# An antibody Fv against a putative oxidoreductase

The target is a putative oxidoreductase from Enterobacterales, possibly a single domain of it: MSDAIRVGLIGYGYASKTFHAPLIGGTPGMALTRVSSSEAGKVHADWPGVRVVSAAKDLLNDPDIELVVIATPNDTHFPLAKAALEAGKHVVVDKPFTVTLSQARELESLAKHCGRVLSVFHNRRWDSDFLTVRALINEGQLGGSVLL

The starting binder is an antibody Fv: VH: DVQLQESGPSLVKPSQTLSLTCSVTGDSITKGKWSWIRKFPGNRLEYMGFVSYDGKTHYNPSLKSRISITRDTSKNQYYLDLNSVTTEDTATYYCANSKFDYWGQGTLVTVSA VL: DIVLTQSPATLSVTPGNSVSLSCRASQSIQRVLHWYQQKSHESPRLLIKYATISESGIPSRFSGSGSGTDFTLSINSVETEDFGMYFCQQEFTINLTFGGGTKLEIK

Residues are numbered sequentially along each chain, without an antibody numbering scheme. All structures and binding outcomes here are computed predictions, and none has been measured.

## The site

The starting Fv holds the target's N terminus, Met1 to Ala4, between its two CDR3 loops. The light chain extends across target Pro28 to Thr33 and Trp47 to Gly49. The heavy chain forms salt bridges with target Glu66 and Arg116.

Each trial is compared with the parent sequence, the best design up to that point.

## The CDR3 loops

Trial 1 combines heavy-chain S98K with light-chain Q27T/E91L. The variant's predicted grip on the target loosens greatly. In the parent, light-chain Glu91 lies along target Met1 to Ala4 and hydrogen-bonds to that segment, while heavy-chain Ser98 pairs backbone to backbone with target Ser2 and Asp3. Light-chain Gln27 only grazes target Gly49. Leucine cannot replace a carboxylate's hydrogen bonds, and lysine may crowd the terminus. The variant has no reliable pose, however, so these explanations are inferences from the parent.

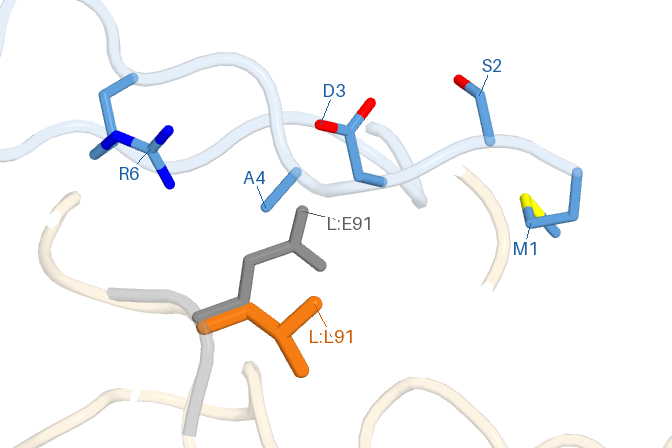
Light-chain E91L beside target Met1 to Ala4 and Arg6, with the old side chain gray, the new one orange and target residues blue. Only one of the repeated predictions is pictured each time, with dashes for its possible hydrogen bonds; the text counts only contacts that most of the models share.

Trial 2 pairs heavy-chain S98V with light-chain F92W. Predicted binding comes out weaker than for the parent, and the Fv cannot be placed with confidence. Branched valine might disturb the backbone pairing of Ser98. Tryptophan enlarges the ring of Phe92, which rests against target Thr33 and Gly49. Their effects cannot be separated here.

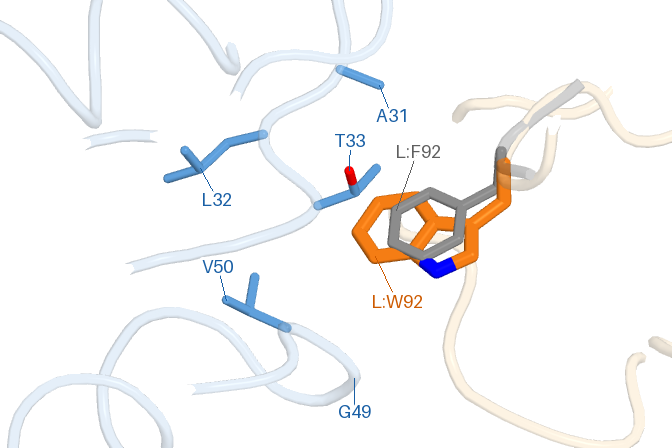
Light-chain F92W near target Ala31 to Thr33, Gly49 and Val50.

Trial 3 introduces heavy-chain Y53W and light-chain T93D/I94N. In their presence, modelled binding appears greatly diminished, with no dependable pose. Heavy-chain Tyr53 normally hydrogen-bonds to target Arg116 and covers Gly140. Light-chain Ile94 lies against target Arg6 and Asp64, both of which Thr93 brushes. Asparagine gives up isoleucine's nonpolar surface, aspartate may be repelled by Asp64, and tryptophan may fit poorly in tyrosine's place.

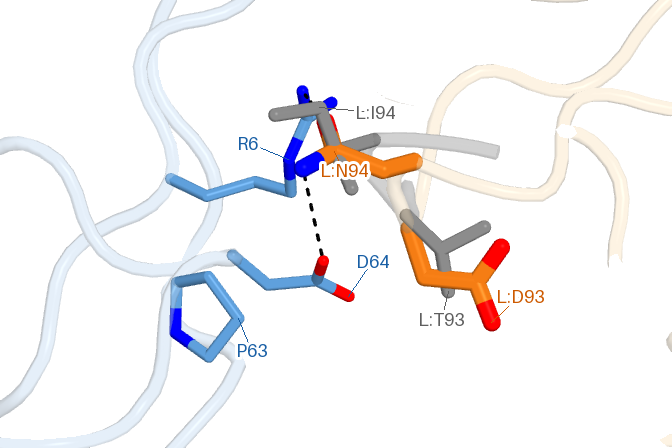
Light-chain T93D/I94N beside target Arg6, Pro63 and Asp64.

## The CDR1 loops and their neighbours

Trial 4 joins heavy-chain K33Y to light-chain Q30Y. The variant is predicted to associate far less readily than the parent and finds no settled position. Heavy-chain Lys33 forms a salt bridge with target Glu66, despite lying near the positive Arg6. Light-chain Gln30 hydrogen-bonds to the backbone of target Leu32 and leans on Trp47. The tyrosines remove a charge and an amide, probably sacrificing polar contacts that their rings cannot replace.

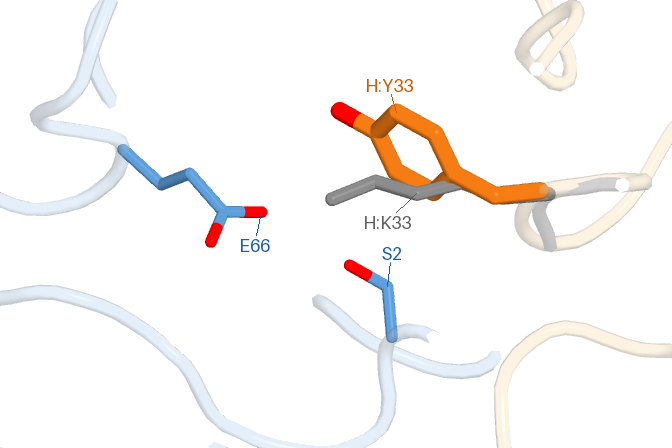
Heavy-chain K33Y, laid onto the parent's pose, with target Ser2 and Glu66.

Trial 5 makes heavy-chain Y53Q and light-chain Q27L. The computed grip loosens sharply, leaving the pose uncertain. Glutamine can still hydrogen-bond but lacks the flat ring that Tyr53 sets against target Gly140. Since light-chain Gln27 has little contact to lose, the ring is the likelier cause, though it is not tested alone.

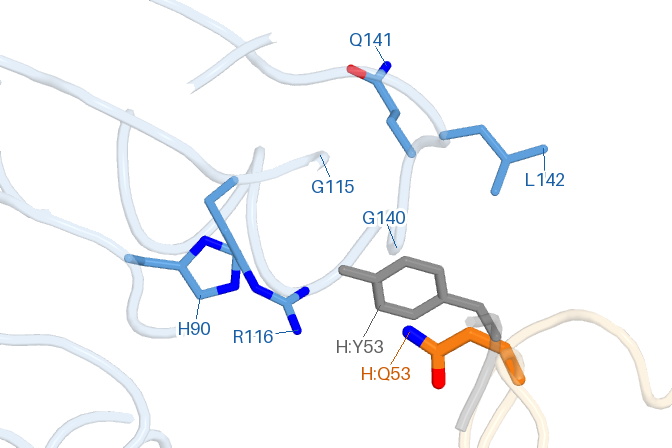
Heavy-chain Y53Q near target His90, Arg116 and Gly140 to Leu142.

Trial 6 carries heavy-chain K31N and light-chain Q30F. Predicted binding comes out far weaker, without a trustworthy pose. Heavy-chain Lys31 only skims target Glu139, whereas light-chain Gln30 bonds to the Leu32 backbone. Both aromatic replacements of Gln30 occur in much poorer variants, suggesting that a slender polar side chain suits this spot despite the nearby target Trp47.

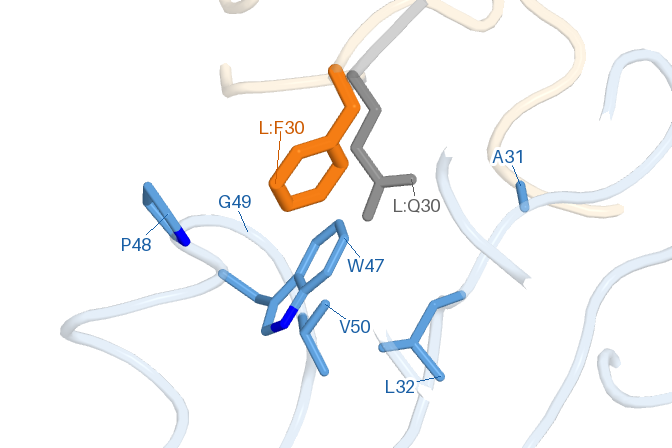
Light-chain Q30F, laid onto the parent's pose, near target Leu32 and Trp47 to Val50.

Trial 7 combines heavy-chain G32Y with light-chain N95Y. Modelled binding appears severely diminished, and no clear pose emerges. Heavy-chain Gly32 has only a glancing contact with target Asn138, as does light-chain Asn95 with target Asp64. Such slight contacts do not explain the loss, although large rings could crowd the interface or reshape the loops.

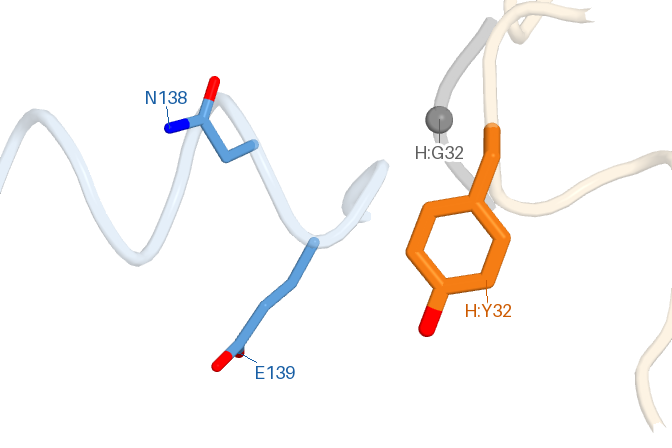
Heavy-chain G32Y beside target Asn138 and Glu139.

## Around the target's N terminus

Trial 8 makes light-chain Y50F/E91D. The variant is predicted to associate more readily than the parent. Phe50 gives up tyrosine's hydrogen bond to the target Ala4 backbone, but stays against Ala4 and Gly29 and adds Ser2. The shorter Asp91 releases target Met1 to Asp3 while keeping hydrogen bonds with Ala4 and Arg6. Elsewhere, heavy-chain Tyr53 gains contact with target Leu142.

The predicted gain thus comes despite lost hydrogen bonds. A shorter acid may let the terminus settle more comfortably, but neither mutation can be credited alone. Both enter the parent sequence.

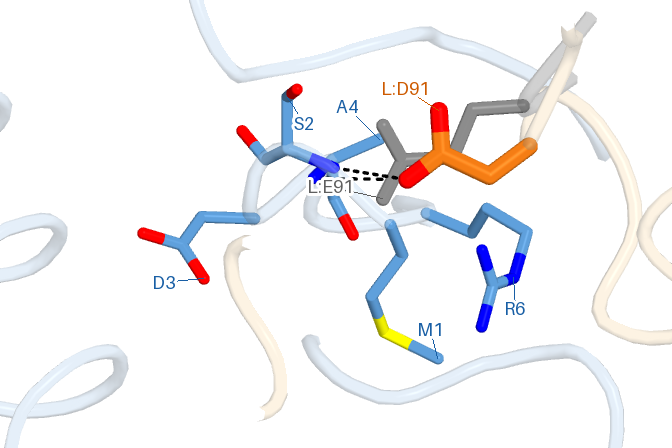
Light-chain E91D beside target Met1 to Ala4 and Arg6.

Trial 9 combines heavy-chain G32D with light-chain F50K/L96E. The predicted grip loosens greatly, and the placement becomes unreliable. Lysine replaces the ring lying against target Ser2, Ala4 and Gly29. Aspartate puts a negative charge where heavy-chain Gly32 now brushes target Glu139 and Gly140. Light-chain Leu96 has no persistent target contact in this parent, so a charge there might instead disturb the Fv itself.

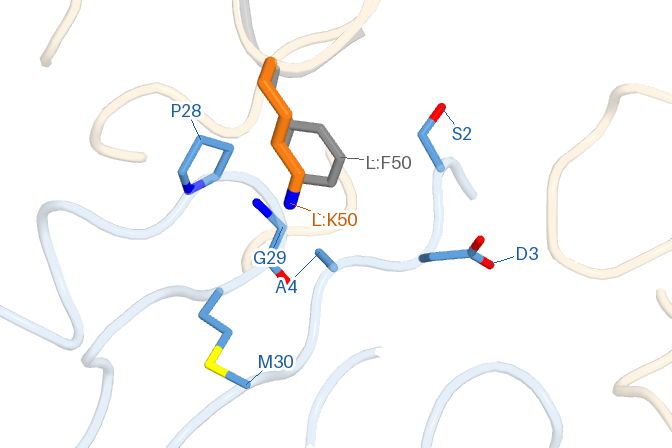
Light-chain F50K, laid onto the parent's pose, near target Ser2 to Ala4 and Pro28 to Met30.

Trial 10 pairs heavy-chain D54Y with light-chain D91L. Computed binding comes out far weaker, with no well-defined pose. The mutations remove the salt bridge from heavy-chain Asp54 to target Arg116 and the light-chain carboxylate beside the target Ala4 backbone. As in trial 1, leucine at light-chain 91 accompanies a large loss, consistent with backbone NH groups needing an acceptor there.

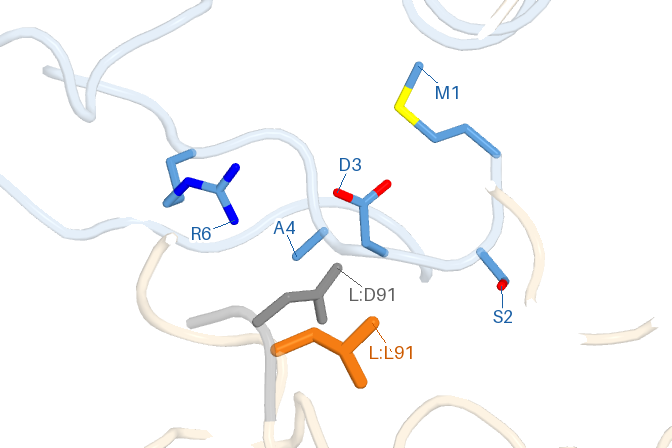
Light-chain D91L beside target Met1 to Ala4 and Arg6.

## The heavy-chain side of the interface

Trial 11 makes heavy-chain G32S/F100Y. Modelled binding appears essentially unaffected, and the parent is retained. Ser32 loses glycine's faint contacts, while neither ring at position 100 touches the target consistently. Heavy-chain Tyr53 loses its hydrogen bond to target Arg116 and its contact with Leu142, and light-chain Ser28 gains contact with target Pro48. Small additions seem tolerable at these positions, and the Tyr53 hydrogen bond looks dispensable.

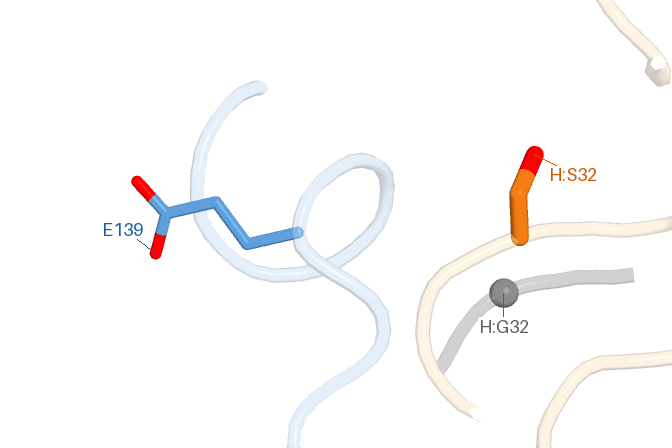
Heavy-chain G32S near target Glu139.

Trial 12 makes heavy-chain T30E/K56E. The variant is predicted to associate less readily than the parent. Lys56 lies near target Arg116, so reversing its charge could replace repulsion with attraction, but Glu56 makes no lasting contact. Glu30, like threonine, merely grazes target Gly140. These contacts leave the decline unexplained, though they show that an opposite charge nearby does not guarantee a salt bridge.

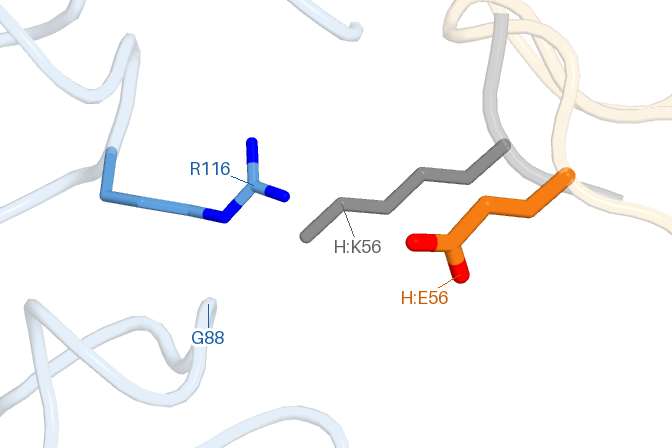
Heavy-chain K56E with target Gly88 and Arg116.

Trial 13 combines heavy-chain F50Y with light-chain F92L. The computed grip loosens greatly, and the pose is unresolved. Heavy-chain Phe50 has no stable target contact, whereas light-chain Phe92 now rests on target Ala31 and Thr33. Leucine may cover that surface too poorly, although the new heavy-chain hydroxyl could also disturb the Fv's own packing.

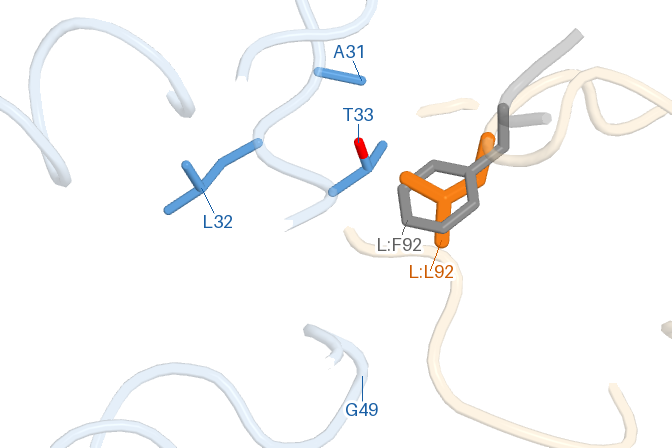
Light-chain F92L near target Ala31 to Thr33 and Gly49.

Trial 14 makes heavy-chain Y53F/D54Y. Predicted binding comes out far weaker, again without a credible pose. Phenylalanine keeps a ring for target Gly140 and Leu142, but the pair removes both the hydrogen bond and the salt bridge to Arg116. Because trial 11 tolerates losing that hydrogen bond, and D54Y also appears in trial 10, suspicion falls mainly on the missing acid.

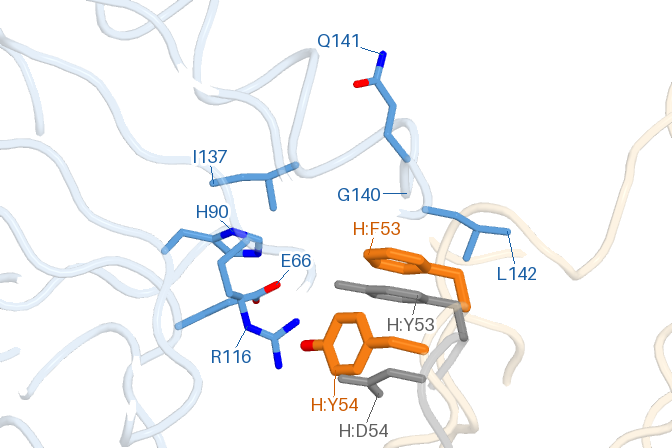
Heavy-chain Y53F/D54Y near target Arg116, Ile137 and Gly140 to Leu142.

Trial 15 pairs heavy-chain D54H with light-chain I53L. Modelled binding appears diminished. His54 trades the salt bridge for fleeting contacts with target Cys114 to Arg116 and Gln141, and heavy-chain Tyr53 loses contact with Leu142. Light-chain Leu53 sits against target Pro28 just as isoleucine does, which points again to the lost negative charge.

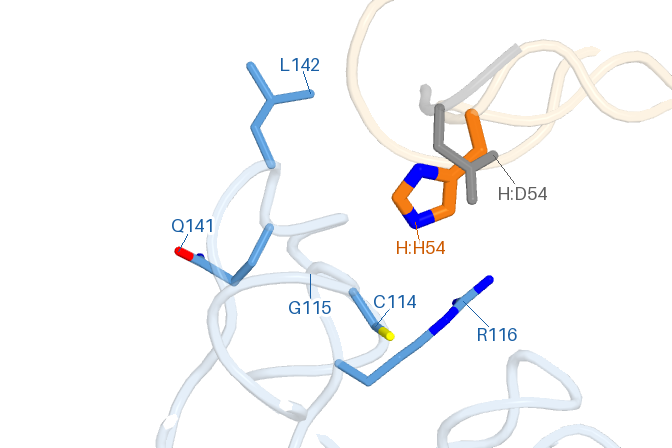
Heavy-chain D54H near target Cys114 to Arg116, Gln141 and Leu142.

## Across the light-chain loops

Trial 16 combines heavy-chain D54E with light-chain F92W/T93S. The variant is predicted to associate far more readily than the parent. Glu54 preserves the salt bridge to target Arg116 with a longer reach. Trp92 keeps target Ala31 and Thr33 and extends to Gly49, while Ser93 brushes Arg6 but no longer Asp64. Heavy-chain Lys33 and Ser98 gain hydrogen bonds to target Ser2. Meanwhile, heavy-chain Tyr53 loses its bond to Arg116, light-chain His34 leaves Ser2, and light-chain Phe50 leaves Ala4.

Broader aromatic coverage with an intact salt bridge plausibly helps, but no mutation is isolated. F92W also occurs in the weaker variant of trial 2, so that loss may reflect S98V or the different parent. All three mutations are carried forward.

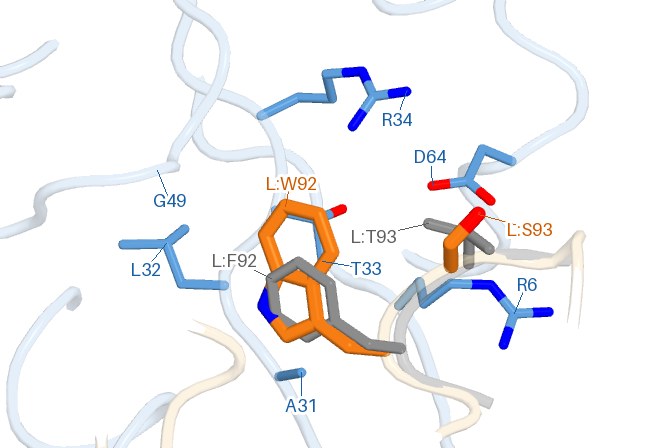
Light-chain F92W/T93S near target Arg6, Ala31 to Arg34, Gly49 and Asp64.

Trial 17 makes light-chain Q27N/F50Y. The predicted grip tightens. Asn27, like glutamine, only skims target Gly49. Tyr50 keeps the ring's contacts with target Met1 and Gly29, adds Pro28, and hydrogen-bonds to Asp3. This restores the starting residue with a different partner, since its original bond is to the Ala4 backbone. The hydroxyl's value therefore seems to depend on how the terminus sits, though Q27N may contribute. Both mutations are kept.

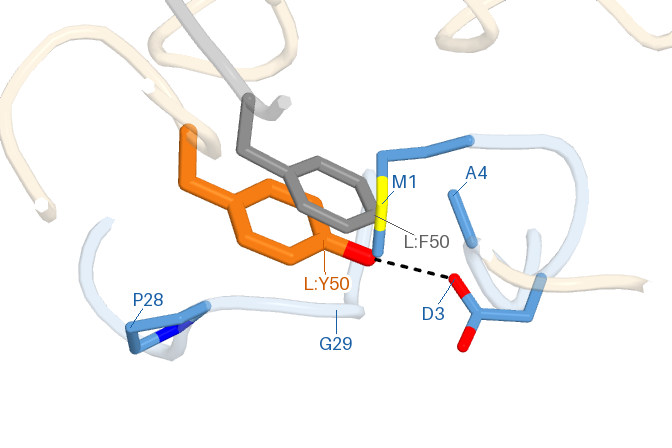
Light-chain F50Y near target Met1, Asp3, Ala4, Pro28 and Gly29.

## What the target asks of a binder

The best design overall is the trial 17 variant: VH: DVQLQESGPSLVKPSQTLSLTCSVTGDSITKGKWSWIRKFPGNRLEYMGFVSYEGKTHYNPSLKSRISITRDTSKNQYYLDLNSVTTEDTATYYCANSKFDYWGQGTLVTVSA VL: DIVLTQSPATLSVTPGNSVSLSCRASNSIQRVLHWYQQKSHESPRLLIKYATISESGIPSRFSGSGSGTDFTLSINSVETEDFGMYFCQQDWSINLTFGGGTKLEIK

It differs from the start by heavy-chain D54E and light-chain Q27N/E91D/F92W/T93S. Its predicted binding is far stronger, and its interface is modelled with confidence.

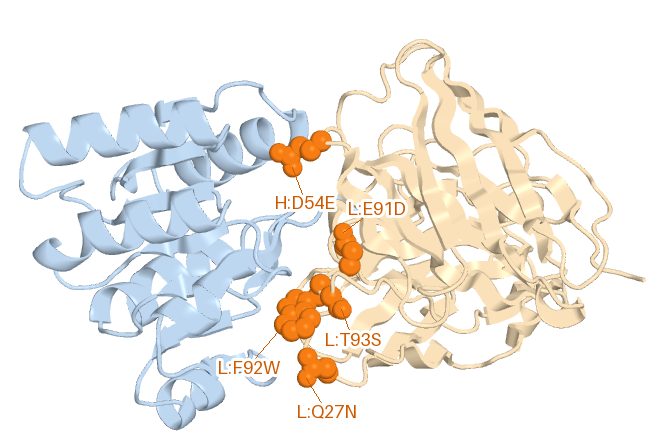
The final complex, with the target pale blue, the binder pale orange and side chains that differ from the start as orange spheres.

The predictions favor enclosing the target's N terminus and supplying its backbone with hydrogen bonds. Light-chain Asp91 and heavy-chain Ser98 do this, while heavy-chain Phe100 and light-chain Tyr50 lie against target Met1. They also favor aromatic surface beside the terminus: light-chain Tyr50 over target Pro28 and Gly29, and Trp92 over Ala31 to Thr33 and Gly49. Light-chain Gln30 supplies an amide for the target Leu32 backbone, and Ile94 gives nonpolar contact with Arg6 and Asp64.

On the heavy chain, the preferred arrangement keeps Lys33 opposite target Glu66, an acid at position 54 opposite Arg116, and Tyr53 over Gly140.

Since every trial changes several residues, the warnings are provisional. The predictions disfavor leucine at light-chain 91 or 92, rings at light-chain 30, lysine at light-chain 50, bulk or charge at heavy-chain 32, larger residues at heavy-chain 98, and loss of either salt bridge. Both accepted changes to an acid keep its charge and alter only its reach.